The site posed a problem of mixed chemistry: a binder had to cover exposed hydrophobic side chains while accommodating the glutamates and arginines scattered around them. The target was a glycosyltransferase family 2 protein from an unclassified Mesorhizobium, possibly a single domain of it, and the binder was a nanobody.

Target sequence: MTEASVVICADTLDRWDDLNAAIASVRRQTCPAREIILVVDNDEALLERARREIEGVFVTPNTNVRGLCGGRTTGAGLASAPVVAFLDDDAIADERWLDELLMPYAHPRVLGVGGRLEPLRRKPRPWWFLC

Starting nanobody: QVQLVETGGGLVQPGGSLKLSCAASGSTSSIREMGWYRQAPGKQRELVATMLYNGNTYSEDSVKGRFTISRDNAKNTVYLQMNSLKPEDTAVYYCNAQAGEYYYRYYWGQGTQVTVSS

The predicted pose of the binder on its target:
Amino acid sequence: MTEASVVICADTLDRWDDLNAAIASVRRQTCPAREIILVVDNDEALLERARREIEGVFVTPNTNVRGLCGGRTTGAGLASAPVVAFLDDDAIADERWLDELLMPYAHPRVLGVGGRLEPLRRKPRPWWFLC
Amino acid sequence: QVQLVETGGGLVQPGGSLKLSCAASGSTSSIREMGWYRQAPGKQRELVATMLYNGNTYSEDSVKGRFTISRDNAKNTVYLQMNSLKPEDTAVYYCNAQAGEYYYRYYWGQGTQVTVSS
């Protein structure tokens, strides 16, 4: 019963170590994520390296408008869990981040740089949940 | 646990067309993405075009407008229609799939040669 898909968007190898730390912080959650989706925006070298070196993550190119909004739209459209949580590629999630986001009365909290919860209907999705 | 079989490669003159097919078998319900990579002699393998399970597609810039990815879900098959072929498109073309439910893995076909030459 993992109820959240975590979407991470990345657009540069310059933050490779930060990206891997962000992914590791999701793997340490007390409430495990259903999946991690890494959306790579307009960087084929990053895409190939992520596919080669990062295990178990759904790695996909951005199929929408270039930029963070399009990347988040791509990731949300692929999520298999009812909740989509976004984490920036340079953020470290607190180990209870997903547990707190999934509480019925909890508000989303930003842990490090960027972090956001959207209630998600699998399809269709209202635009206000994506951006 | 996913097997991929490519067909449709060959020799063609510049400006010609080919259609590649990749049929998937095995645990096909877990496939989340299928697409095409290519590797030219002396170069790294690069993504050409891919289709996500929700129907969205991506193509690299050098093939946009010339190559079209499509699918037949009943046959678990993706196609790459390759038009206006150039010598620079010469490569081994590999089918690739990402599949999984909680943990994602990559699966590769054997590759099919496409040669664009006079």

All structures and binding changes here were computed predictions, not measurements. Numbering runs sequentially along each chain, without an antibody scheme. A script chose the substitutions, always in the nanobody, and applied them to the running best.

## Mutant 1: T50->F, Y103->S

In CDR2, T50 rested on target P61. In CDR3, Y103 lay against target E55 and G56 and hydrogen-bonded to E55. The takeaway was that predicted binding deteriorated sharply. No reliable placement emerged, so crowding by phenylalanine and loss of the tyrosine ring both remained possible causes.

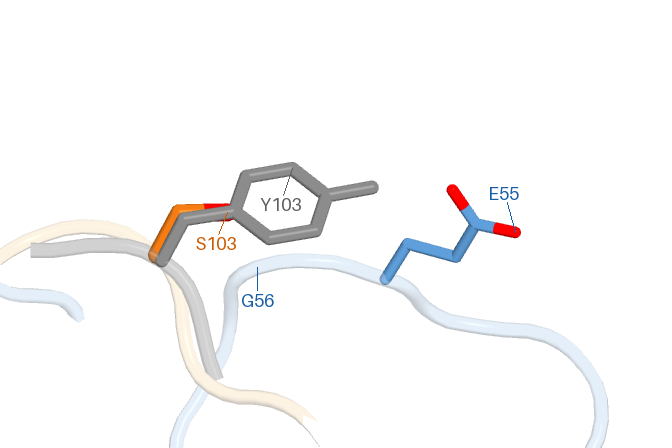
Y103->S beside target E55 and G56, with the old side chain gray, the new one orange and target residues blue. Only one of the repeated predictions is pictured each time, with dashes for its possible hydrogen bonds; only those that persist from model to model count as bonds in the text.

## Mutant 2: Y102->W, Y106->N

These CDR3 tyrosines leaned on target arginines, Y102 on R34 and Y106 on R51. The substitutions made modelled binding much weaker. W102 only grazed target R34 and G56, and N106 hydrogen-bonded to the backbone of R51, whose bond to binder N96 disappeared. Poorer cover of the arginines may have outweighed a new bond from binder E33 to target T60.

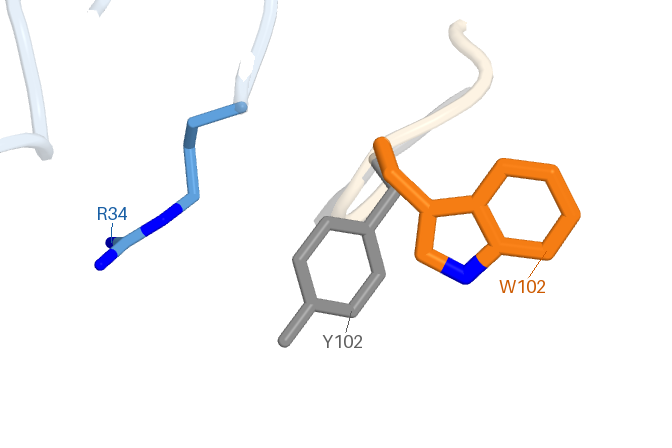
Y102->W beside target R34.

## Mutant 3: R32->K, Y106->Q

In CDR1, R32 formed a salt bridge with target E35, touched F58 and hydrogen-bonded to the L78 backbone. Binder Y106 lay on target R51. Judged against the running best, the pair conferred improved predicted binding and was carried forward. K32 kept only the F58 contact and Q106 stayed on R51, so the contacts did not explain the gain.

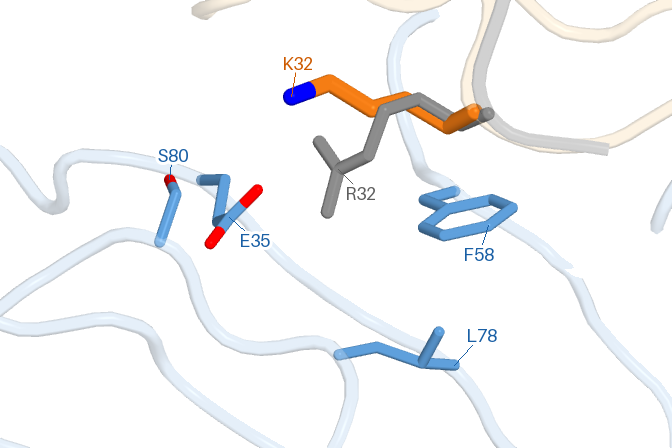
R32->K with target E35, F58, L78 and S80.

## Mutant 4: Y53->T, N56->T

In CDR2, Y53 covered target L78 and hydrogen-bonded to its backbone, while N56 touched and bonded to target T63. With both threonines introduced, the computed verdict for binding was impairment. T56 preserved the bond, but T53 made no lasting contact. Uncovering L78 may have contributed.

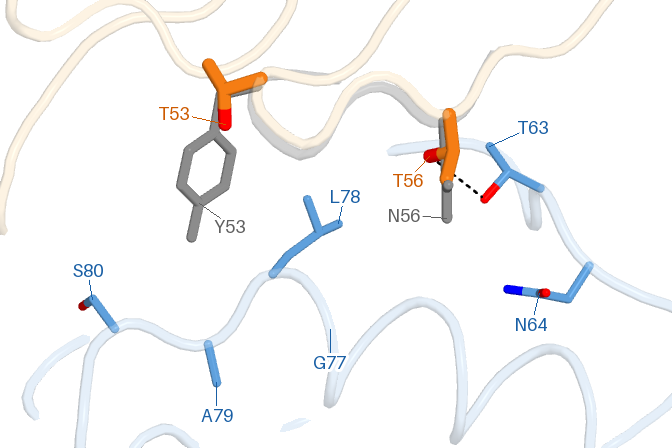
Y53->T and N56->T near target T63, N64 and G77 to S80.

## Mutant 5: K32->W, Y104->R

K32 sat on target F58. In CDR3, Y104 spanned target G56, V57 and F58, hydrogen-bonded to E35 and paired backbone to backbone with G56. Relative to the running best, this mutant was predicted to bind far worse. The model could not place it with confidence, perhaps because both substitutions disturbed the fit around F58.

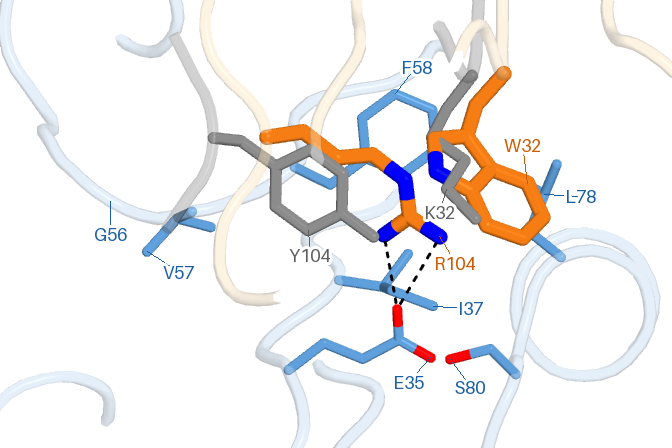
Y104->R and K32->W near target E35, F58 and neighboring residues.

## Mutant 6: Y53->A, T57->V

Y53 still held target L78 through packing and a backbone hydrogen bond, whereas T57 in CDR2 only brushed target T63. Here the takeaway was a decline in predicted binding. A53 lost touch with the target and V57 remained peripheral. Binder E46 and E60 no longer sat near the like charge of target E44, but that apparently did not compensate.

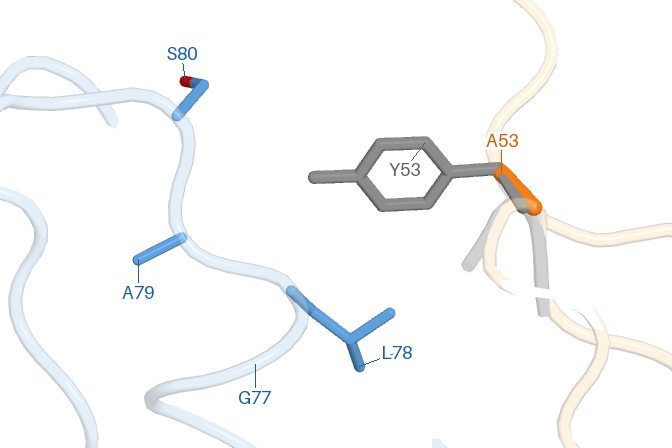
Y53->A beside target G77, L78, A79 and S80.

## Mutant 7: Y53->D, Y104->D

Y53 lay on target L78, and Y104 on target G56 to F58 with a hydrogen bond to E35. The aspartates made computed binding far weaker. No dependable complex was found. Carboxylates plausibly suited neither the hydrophobic surface nor the acidic E35.

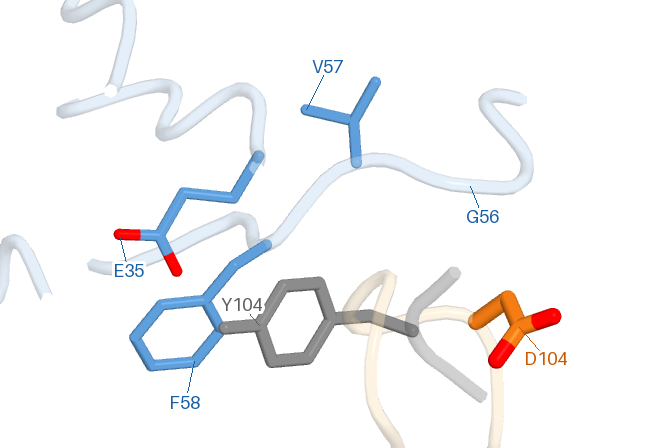
Y104->D beside target E35, G56, V57 and F58.

## Mutant 8: N96->H, E101->Y

Both CDR3 residues were marginal at this stage, N96 skimming target R51 and E101 skimming R34 and E35. The pair conferred better modelled binding and became the running best. H96 settled against R51, while Y101 only grazed E35. In the framework, binder R45 gained a salt bridge to target E48, and binder L47 met target L47 and P61. Better cover of R51 or removal of a negative charge near E35 could have helped.

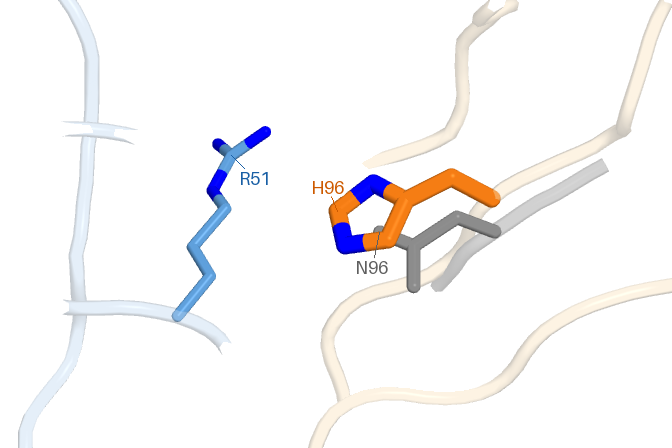
N96->H beside target R51.

## Mutant 9: E33->S, Y53->S

E33 in CDR1 formed a salt bridge with target R51, and Y53 covered target L78 and bonded to its backbone. With the serines introduced, the predicted verdict was improvement, and both were kept. S33 tucked against target F58, S53 hardly reached L78, and the recent framework contacts vanished. Binder K32, however, gained a salt bridge to target E35 and hydrogen bonds to S80 and the L78 backbone. Since other small residues at 53 had accompanied losses, S33 may have enabled this reseating, though it was never tested alone.

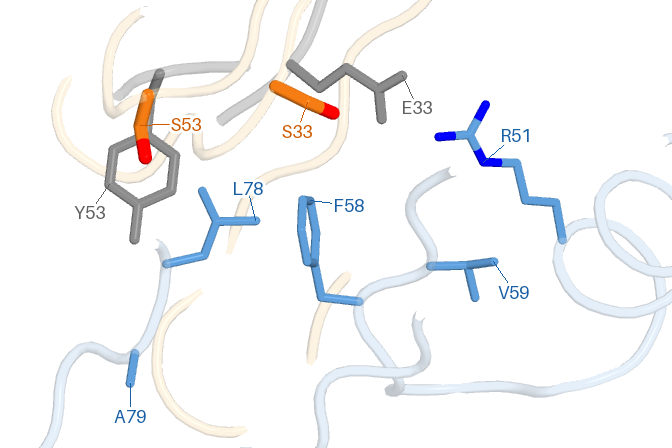
E33->S and Y53->S near target R51, F58, V59, L78 and A79.

## Mutant 10: Y103->K, Y104->E

Y103 gripped target E55 and G56, while Y104 bonded to target E35 and the G56 backbone and rested on F58. This mutant was expected to bind much worse than the running best. Its position on the target was unresolved. Charged chains probably could not replace the flat rings, and E104 risked repulsion from E35.

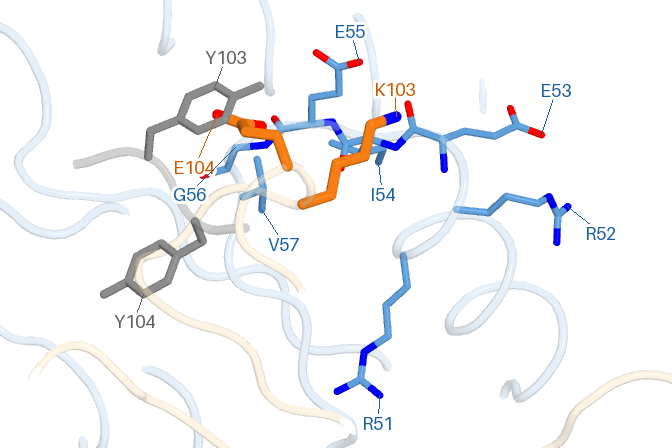
Y104->E and Y103->K, laid onto the earlier design's pose, beside target R51 to V57.

## Mutant 11: L52->I, Q106->G

L52 in CDR2 touched target T63 and L78. Q106 lay along target R51 and hydrogen-bonded to its backbone. The takeaway was a steep fall in predicted binding. I52 traded T63 for F58, G106 had no persistent contact, and binder K32 lost its polar links. Releasing R51 may have let the interface shift.

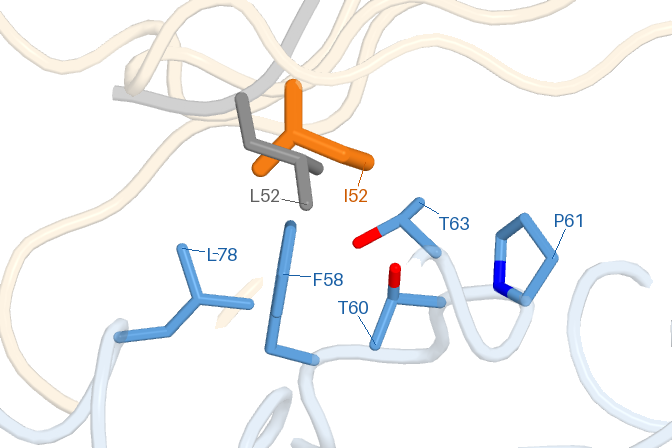
L52->I with target F58, T60, P61, T63 and L78.

## Mutant 12: L52->F, Y101->L

L52 bridged target T63 and L78, and Y101 now lay on target R34, bonding to it through its own backbone. The substitutions made modelled binding essentially no different and were not kept. F52 additionally reached target F58 and T60, but binder T50 left target P61. L101 retained the backbone bond, suggesting that this bond did not require a ring.

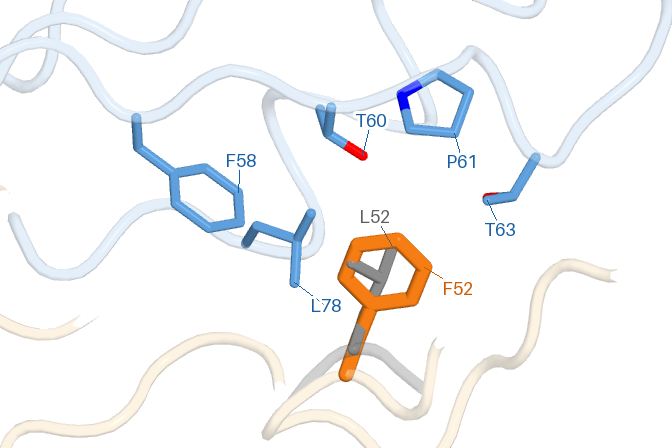
L52->F with target F58, T60, P61, T63 and L78.

## Mutant 13: K32->R, Q106->N

K32 linked target E35, F58, L78 and S80, while Q106 held target R51. Judged against the running best, these conservative substitutions conferred greatly diminished predicted binding. R32 kept the salt bridge but lost S80 and the packing on L78, and N106 still held R51. Binder Y37, L52 and N54 lost contacts with target E48, T63 and G77, respectively. Small differences in reach may have spread across the interface.

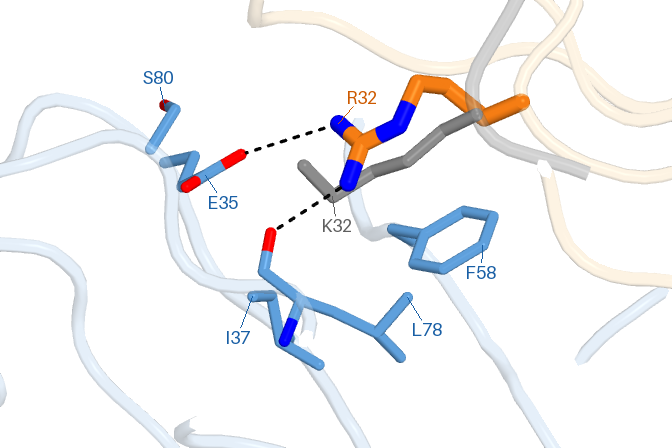
K32->R with target E35, I37, F58, L78 and S80.

## Mutant 14: K32->I, L52->Q

K32 paired with target E35 and touched F58, L78 and S80. L52 lay on target T63 and L78. Once both were replaced, the computed verdict was severe impairment. No trustworthy arrangement emerged. Isoleucine could not supply lysine's polar bonds, and glutamine was probably a poor match for L78.

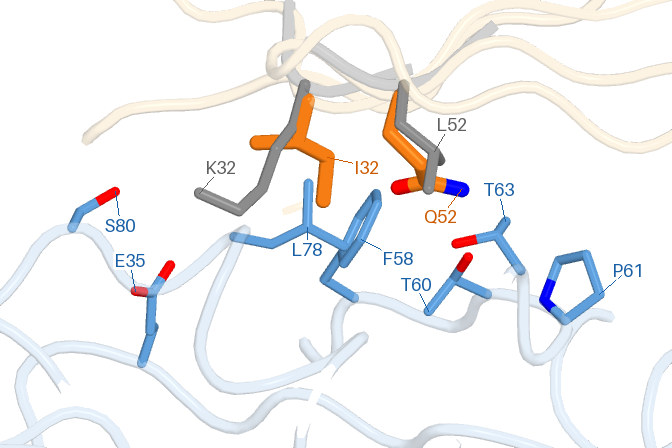
K32->I and L52->Q, laid onto the earlier design's pose, near target E35, F58, T63, L78 and S80.

## Mutant 15: Y101->F, Y102->D

Both tyrosines flanked target R34, with Y101 bonding to it through the backbone and Y102 also bonding to target E3. Relative to the running best, the mutant was predicted to bind far worse. Neither new residue held a stable contact, and binder Y103 lost its bond to target E55. Aspartate near E3 may have dislodged the loop despite the neighboring arginine.

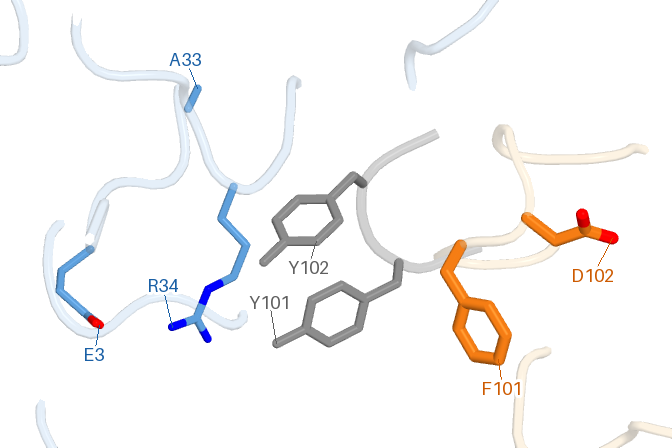
Y101->F and Y102->D near target E3, A33 and R34.

## Mutant 16: S33->E, Y101->G

S33 rested on target F58, and Y101 on target R34 with a backbone hydrogen bond. The takeaway was that predicted binding deteriorated greatly. E33 regained its salt bridge to target R51, but G101 scarcely met R34. Binder Y102 let go of target E3 and R34, and binder K32 lost target S80. Glycine may have loosened CDR3, or glutamate may have undone the earlier reseating.

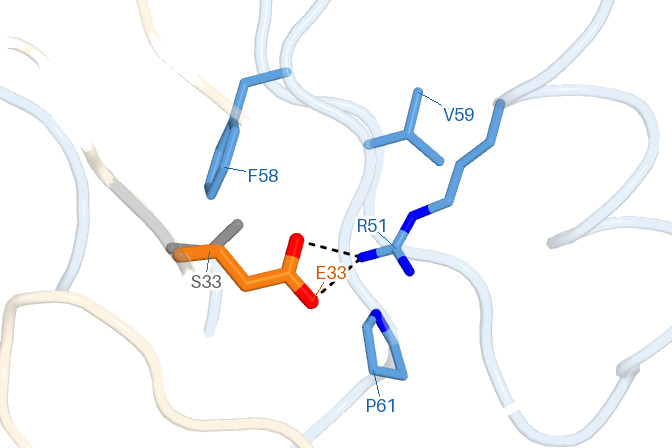
S33->E with target R51, F58, V59 and P61.

## What the predictions favored

Mutant 9 was the overall best, carrying R32->K, E33->S, Y53->S, N96->H, E101->Y and Y106->Q. It had a confidently modelled interface and far better predicted binding than the start.

Final nanobody: QVQLVETGGGLVQPGGSLKLSCAASGSTSSIKSMGWYRQAPGKQRELVATMLSNGNTYSEDSVKGRFTISRDNAKNTVYLQMNSLKPEDTAVYYCHAQAGYYYYRQYWGQGTQVTVSS

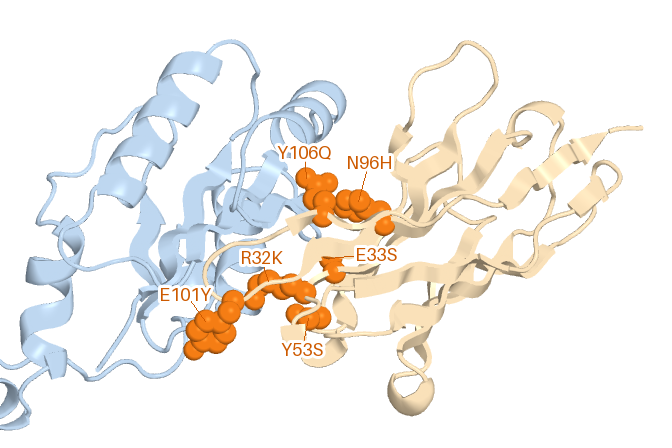
The final complex, with the target pale blue, the binder pale orange and side chains that differ from the start as orange spheres.

Substitutions always came in pairs, so individual preferences remained inferences. Around target F58 and L78, the predictions favored lysine at binder position 32, reaching target E35 and S80, with a small serine at 33 and leucine or phenylalanine at 52. Along the target's E3, R34, E35 and E55 to F58, they favored tyrosines at 102 to 104, which combined flat packing with hydrogen bonds, and a substantial side chain such as tyrosine or leucine at 101. At target R51, they favored histidine at 96 and glutamine at 106, with no need for a salt bridge.

The predictions argued against charged residues at binder 104, replacing the tyrosines at 102 or 103, hydrophobic residues at 32, asparagine at 106, and glycine at 101 or 106. Shrinking position 53 was favorable only as serine alongside S33.